The target is an ABM domain-containing protein from Rhodobacterales.

Target sequence: MFVVTVTFTLKPGKRSAFLPLMVENASTSLRGEPGCQQFDVCLGDDPETVFLYEVYDDSMAFSAHLESAHFQSFDTAVADMIATKVVHQYSEVIR

Starting nanobody, numbered sequentially along the chain: DVQLVESGGGLVQPGGSLRLSCAASESIDSIYGMAWYRQGPGEQRELVAVITSDGTTKYADSVKGRFTISRDNAKNMVYLLMSNLRPEDTAVYYCNRGYRGPWGQGTQVTVSS

This is the structural model for those sequences.
């Protein structure tokens, strides 16, 4: 099990344009990537923060996500909307 | 849900080859990715090979260069061509379009002299 967390801080006023693209990327990953177990798009009180909780079978499954055309298209489309992006990866999950 | 039926397993000598097949019980839309998993006795099911909906392929390091995943969308078929088989490849092999199942019965591959 391989977990990826992403925290986006968006540029002011960009959430309405960003969120539909992010949701489509999440949905396409769940449907089109057999190794993608979970892809949550989380919103809190801060309108400019979007948090992702992603679960993959292993790091190879995450590599397949990064190389997919839908991810690369999403990444290009949102590049100008993002102020910061912080990614953490976890290869050990205790339940 | 779509049922997936694996076939093509068997007993093979080390260095041999097999082609596994995965047939869907219903039409599978080309928007789905497909994968092969395997499970040895008492082990967790591990991802072996992936083909995403856009055609990206990835392999576990243990099988890279020896196994090839492919699909035929017209026939709703997925294949795993396995070559240069080793005793460590002995497992029940499963195909799936997503982690969440449902899982078929799988097909047994046994590599032994």
């Amino acid at each position: 099990m391989f977990v990826v967390t992403v925290t986006f801080t968006l540029k002011p006023g960009k959430r309405s344009a960003f969120l539909p693209l992010m949701v489509e990327n999440a949905s396409t990953s769940l449907r089109g990537e057999p190794g993608c177990q979970q892809f949550d798009v989380c919103l809190g009180d801060d309108p400019e923060t979007v948090f992702l909780y992603e679960v993959y079978d292993d790091s190879m499954a995450f590599s397949a996500h990064l190389e997919s055309a839908h991810f690369q298209s999403f990444d290009t489309a949102v590049a100008d909307m993002i102020a910061t992006k912080v990614v953490h990866q976890y290869s050990e999950v205790i339940r | 849900d779509v049922q997936l039926v694996e076939s093509g397993g068997g007993l093979v000598q080390p260095g041999g080859s097999l082609r596994l097949s995965c047939a869907a019980s219903e039409s599978i839309d080309s928007i789905y990715g497909m994968a092969w998993y395997r499970q040895g006795p008492g082990e967790q099911r591990e991802l072996v090979a992936v083909i995403t909906s856009d055609g990206t392929t990835k392999y576990a390091d243990s099988v890279k260069g020896r196994f090839t995943i492919s699909r035929d969308n017209a026939k709703n078929m997925v294949y795993l061509l396995m070559s240069n088989l080793r005793p460590e490849d002995t497992a029940v092999y499963y195909c799936n379009r997503g982690y969440r199942g449902p899982w078929g019965q799988g097909t047994q591959v046994t590599v032994s002299s």

All structures and binding outcomes here are computed, and none is measured.

Round 1 makes the replacements Thr52Ile and Ser53Gln in CDR2, and predicted affinity is compromised relative to the starting design, which remains the template. The binder's Thr52 only grazes target Gly32, Glu33 and Ala64, while its Ser53 lies against target Gly32, hydrogen-bonded backbone to backbone. Glutamine may be too long for that close approach, but the variant cannot be placed reliably on the target.

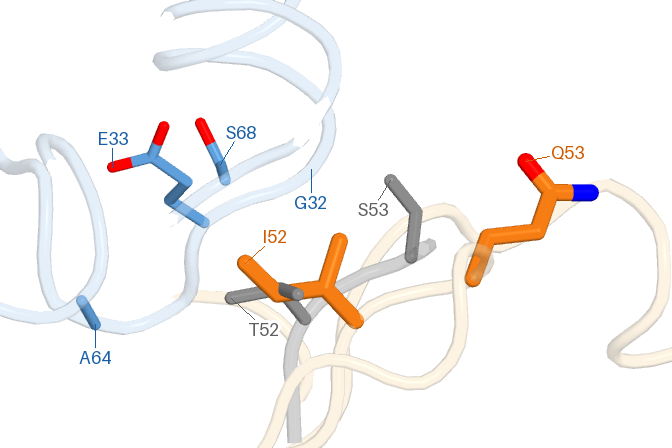
Thr52Ile and Ser53Gln near target Gly32, Glu33, Ala64 and Ser68, with old side chains gray, new ones orange and target residues blue. Each close-up shows one of several predicted models, with close polar atoms joined by dashes; the description keeps to bonds found in a majority of the models.

If Ile31Leu and Gly33Leu are made in CDR1, as in round 2, predicted binding is poorer. In the template, Ile31 rests on target Arg31, and Gly33 forms backbone hydrogen bonds with target Arg31 and Gly32 in a helix. The variant's position is uncertain, though adding a side chain where two backbones meet seems more disruptive than exchanging isomers.

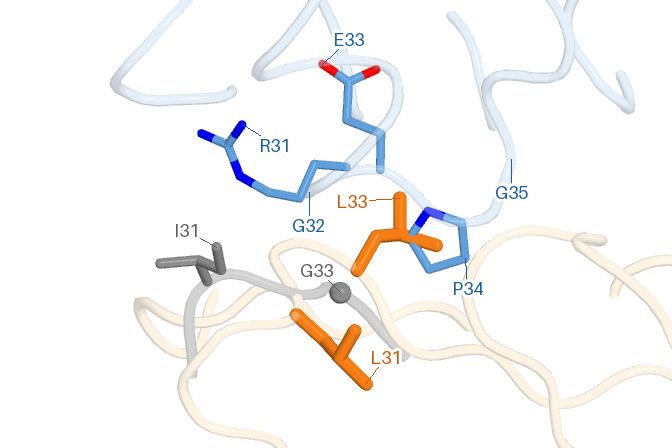
Ile31Leu and Gly33Leu, overlaid on the template's pose, near target Arg31 through Gly35.

In round 3, Asp54Trp with Tyr99Trp appears to compromise modelled binding. The binder's Asp54 contacts target Ser68 and Ala69 and hydrogen-bonds to the Ala69 backbone, while Tyr99 in CDR3 leans on target Gln37 in a strand. No dependable complex emerges, and two bulky indoles may be hard to accommodate.

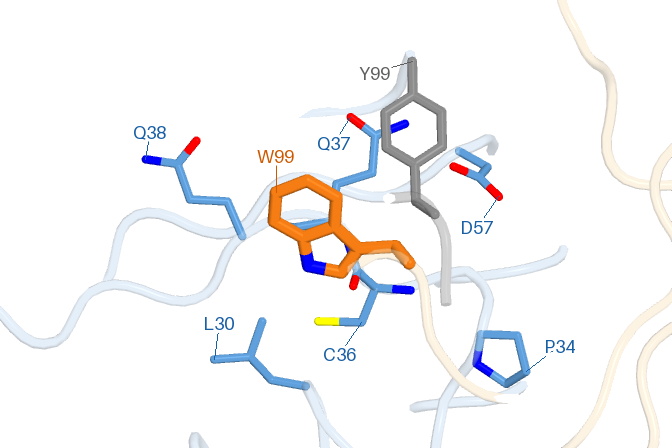
Tyr99Trp among target Leu30, Pro34, Cys36, Gln37, Gln38 and Asp57.

Per the model, round 4's Ser53Ala and Thr56Tyr probably impair recognition of the target. Alanine removes the binder's hydroxyl beside target Gly32, and tyrosine puts a ring where Thr56 just brushes target Ala64, Glu67 and Ser68. Alanine could still make serine's backbone bond, so without a trustworthy pose the contacts do not explain the decline.

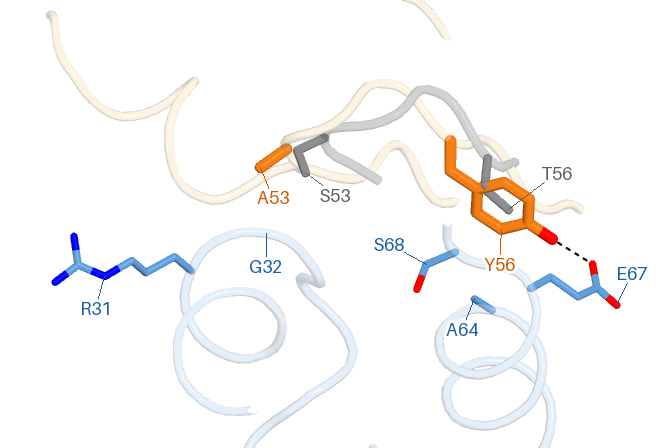
Ser53Ala and Thr56Tyr near target Arg31, Gly32, Ala64, Glu67 and Ser68.

Taken as a pair, Tyr32Asn and Ser53Thr in round 5 appear to disfavor predicted binding. The binder gives up the ring that lies against target Arg31 and gains a branched side chain beside target Gly32. Aromatic rings pair well with arginine, so that loss could matter, although the new arrangement is unresolved.

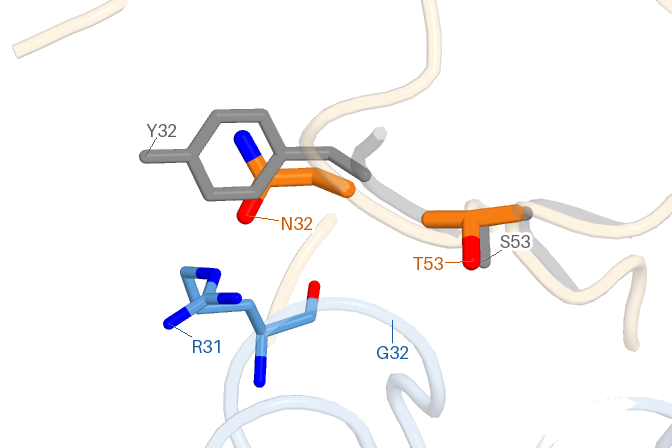
Tyr32Asn and Ser53Thr beside target Arg31 and Gly32.

Round 6's Gly33Asn and Arg97Leu presumably make the binder inferior to the template in computed binding. The binder's Arg97, in CDR3, has only marginal contact with target Arg31 and Pro34, whereas Gly33 bonds directly to the target backbone. That makes crowding at Gly33 the more plausible cause, though the model settles on no clear binding mode.

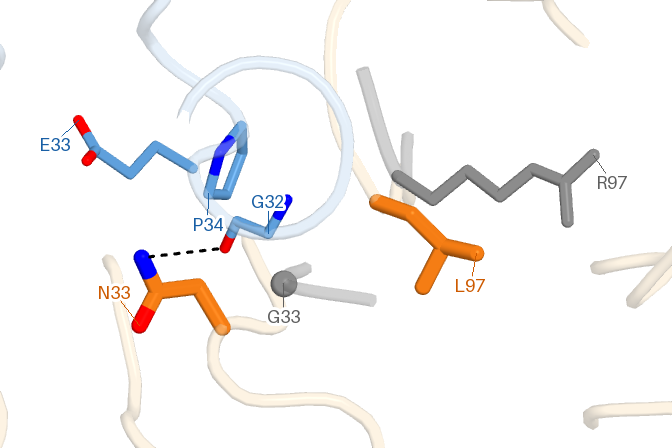
Gly33Asn and Arg97Leu near target Gly32, Glu33 and Pro34.

For Gly33Arg with Ser53Ile, in round 7, predicted affinity is reduced. Both original binder residues are small, and both hydrogen-bond through their backbones to target Gly32. Larger side chains could hold the chains apart, consistent with the lack of a credible complex.

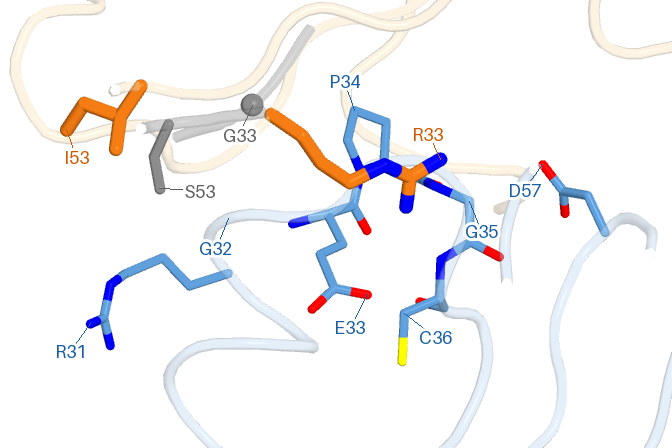
Gly33Arg and Ser53Ile, overlaid on the template's pose, near target Arg31 through Cys36 and Asp57.

If Gly33His and Arg97Val are made, in round 8, modelled binding is likely to be poorer. Histidine brings a rigid ring to the binder's backbone contact with target Arg31 and Gly32, and valine removes a charge near target Pro34. The placement is unreliable, so crowding by the ring is only an inference.

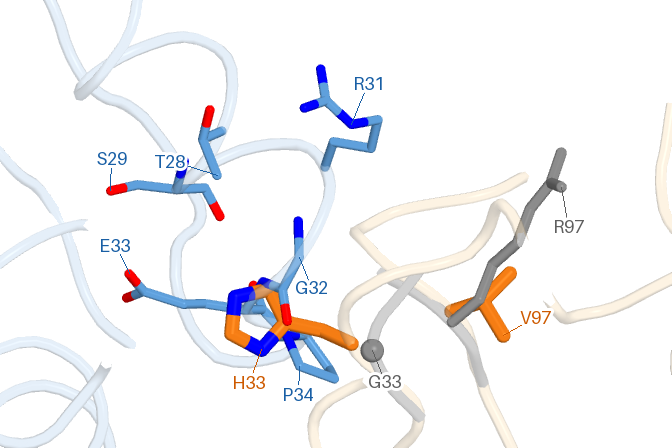
Gly33His and Arg97Val, overlaid on the template's pose, near target Thr28 through Pro34.

In round 9, Ser53Phe with Tyr99Ala appears to weaken computed binding. The binder gains a large ring in the close quarters beside target Gly32 and loses the ring that meets target Gln37. Either could cost it, and no firm pose is available to tell them apart.

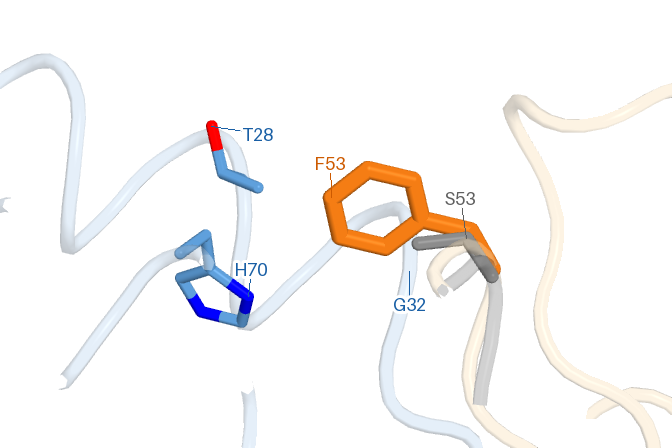
Ser53Phe near target Thr28, Gly32 and His70.

According to the model, round 10's Tyr32Glu and Tyr99Lys probably impair recognition. The binder's rings against target Arg31 and Gln37 both give way to flexible, charged side chains. Glutamate could in principle pair with that arginine, but the uncertain structure establishes no such salt bridge.

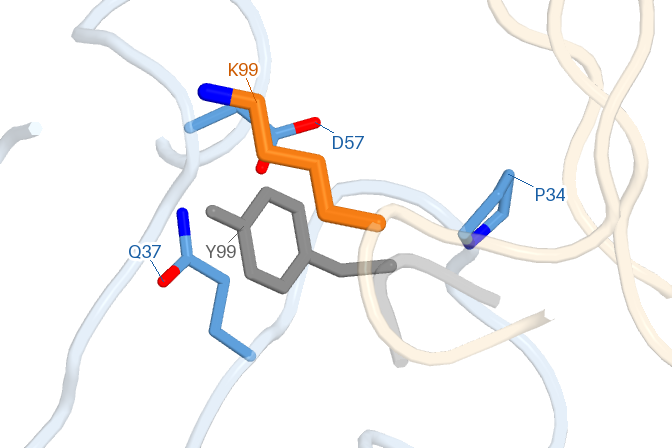
Tyr99Lys near target Pro34, Gln37 and Asp57.

Taken together, Ile31Tyr and Tyr32Asn in round 11 appear to disfavor modelled binding. Both original binder residues contact target Arg31, and the pair of replacements effectively moves the aromatic ring one position earlier. The docking is again doubtful, which suggests that the relocated ring cannot stand in for the binder's Tyr32.

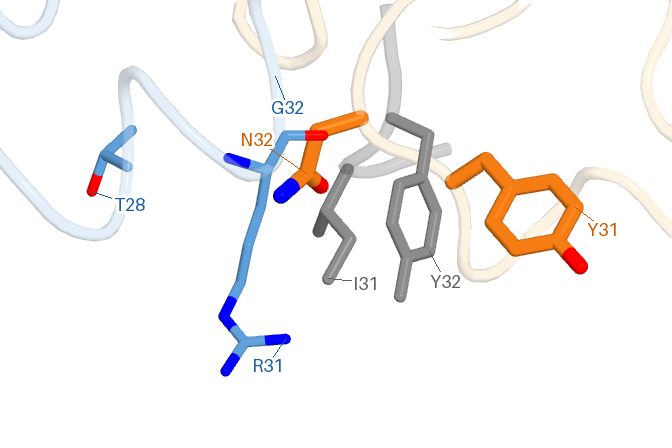
Ile31Tyr and Tyr32Asn near target Thr28, Arg31 and Gly32.

Round 12's Gly33Glu and Asp54Trp presumably leave the binder inferior to the template in predicted binding. Glutamate adds bulk and charge at the backbone contact with target Arg31 and Gly32, and tryptophan removes the small polar side chain beside target Ala69. Two hydrogen-bonding sites are altered at once, and no convincing complex results.

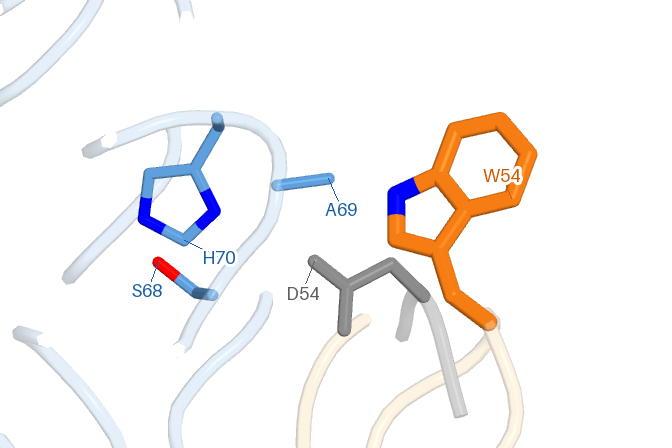
Asp54Trp, overlaid on the template's pose, near target Ser68, Ala69 and His70.

For Ser53Thr with Arg97Pro, in round 13, computed affinity is compromised. Threonine keeps the binder's hydroxyl near target Gly32 but adds a methyl group, while proline constrains the base of CDR3, near target Arg31 and Pro34. With the binder's placement in doubt, either crowding or a distorted loop could be responsible.

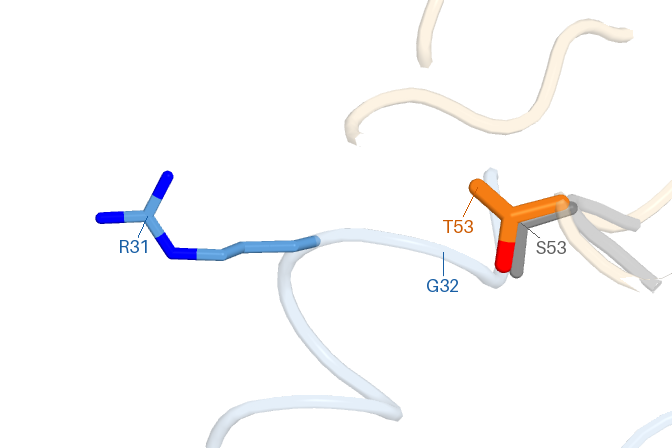
Ser53Thr beside target Arg31 and Gly32.

If Ile31Lys and Thr52Ile are made, in round 14, predicted binding is far better, and this variant becomes the template. The binder's Lys31 keeps the contact with target Arg31, perhaps through its long aliphatic stem. Its Ile52 sits against target Glu33 and Ser68, both in loops, where threonine made only glancing contacts, so the larger nonpolar side chain may fill a gap. Meanwhile, the binder's Gly33 loses its bond to target Arg31, and its Asp54 loses contact with target Ser68.

Neither replacement is tested alone, so they share the credit. Since Thr52Ile also features in round 1, Ser53Gln becomes the likelier cause of that decline.

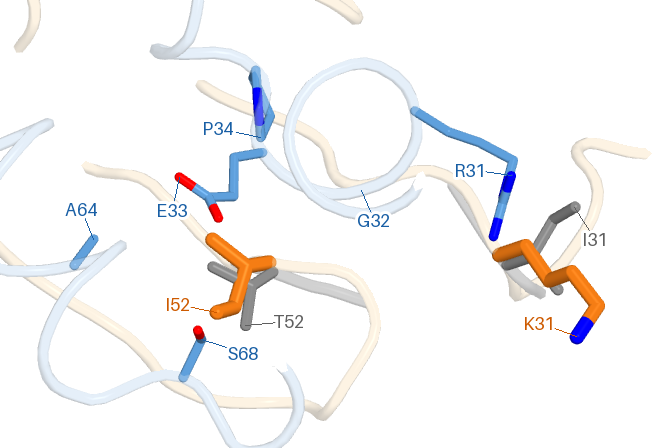
Ile31Lys and Thr52Ile near target Arg31 through Pro34, Ala64 and Ser68.

In round 15, Lys31Arg with Gly33Ser appears to compromise modelled binding severely against the new template, which is kept. Arginine preserves the binder's positive charge next to target Arg31, while serine adds a side chain where Gly33 bonds to the backbone of target Gly32. The complex can no longer be modelled with confidence. Even serine may be too large here, though the arginine cannot be ruled out.

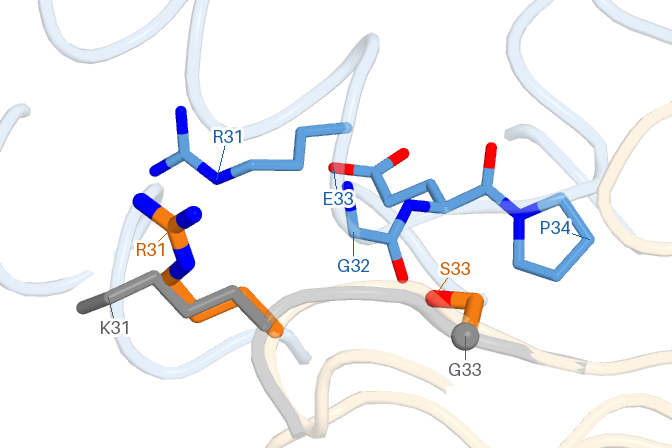
Lys31Arg and Gly33Ser, overlaid on the template's pose, near target Arg31 through Pro34.

Per the model, round 16's Thr56Arg and Tyr99Arg probably enhance recognition greatly, and both are carried forward. Where the binder's Thr56 only skims target Glu67 and Ser68, Arg56 lies along Glu67 and hydrogen-bonds to its backbone. The binder's Arg99 trades tyrosine's contact with target Gln37 for a salt bridge with target Asp57. Long, positive side chains plausibly suit these acidic sites, although their separate contributions are unknown and lysine at 99 does not rescue round 10's pair.

The binder's unchanged Arg100 also gains hydrogen bonds to the backbone of target Leu30 and Cys36. In the framework, Tyr37 loses its hydrogen bond and contact with target Asp57, and Leu47 parts from target Ala61.

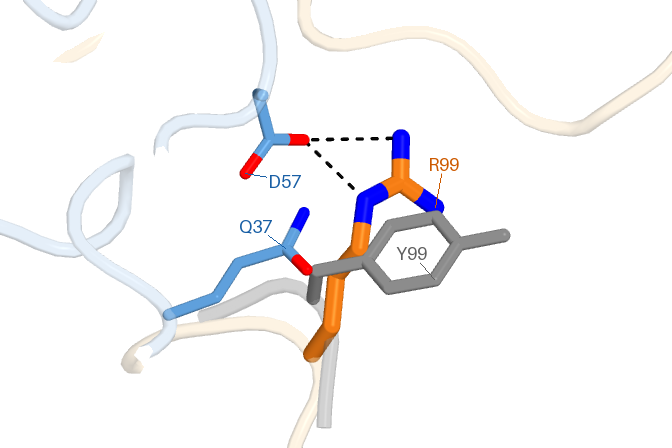
Tyr99Arg near target Gln37 and Asp57.

The best design overall carries Ile31Lys, Thr52Ile, Thr56Arg and Tyr99Arg. Its predicted binding is far better than the starting design's, and its interface is modelled with confidence.

Final sequence: DVQLVESGGGLVQPGGSLRLSCAASESIDSKYGMAWYRQGPGEQRELVAVIISDGRTKYADSVKGRFTISRDNAKNMVYLLMSNLRPEDTAVYYCNRGRRGPWGQGTQVTVSS

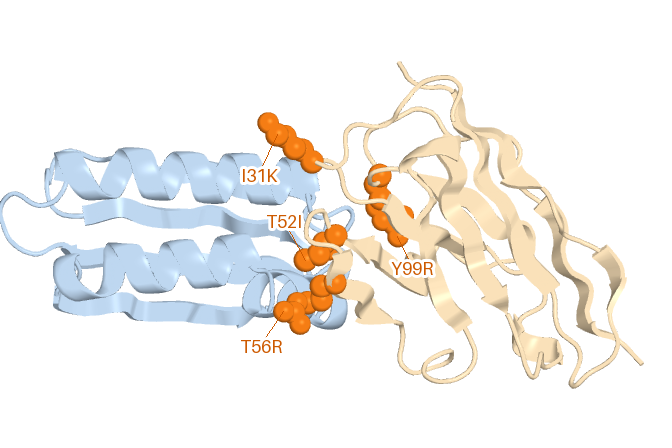
The final complex, with the target pale blue, the binder pale orange and side chains that differ from the start as orange spheres.

The predictions favor a binder that approaches the backbone of target Arg31 and Gly32 closely, using Gly33 and Ser53. Around these, the binder's Lys31 and Tyr32 flank target Arg31. Its nonpolar Ala35 and Val50 cover target Pro34, Ile52 meets target Glu33 and Ser68, and Leu47 meets target Asp57 and Met60.

The favored polar contacts are largely made by long, basic side chains. The binder's Arg56 and Lys58 engage target Glu67, with Lys58 forming a salt bridge there and a hydrogen bond to target Ser63. Its Arg99 pairs with target Asp57, while Arg100 and the small, acidic Asp54 hydrogen-bond to the target backbone.

The predictions argue against any side chain at the binder's position 33 and against replacing its Ser53. More tentatively, they disfavor losing its Tyr32 or Arg97, or putting tryptophan at its position 54. Each caution comes from paired replacements with uncertain structures, so none is established for a single residue.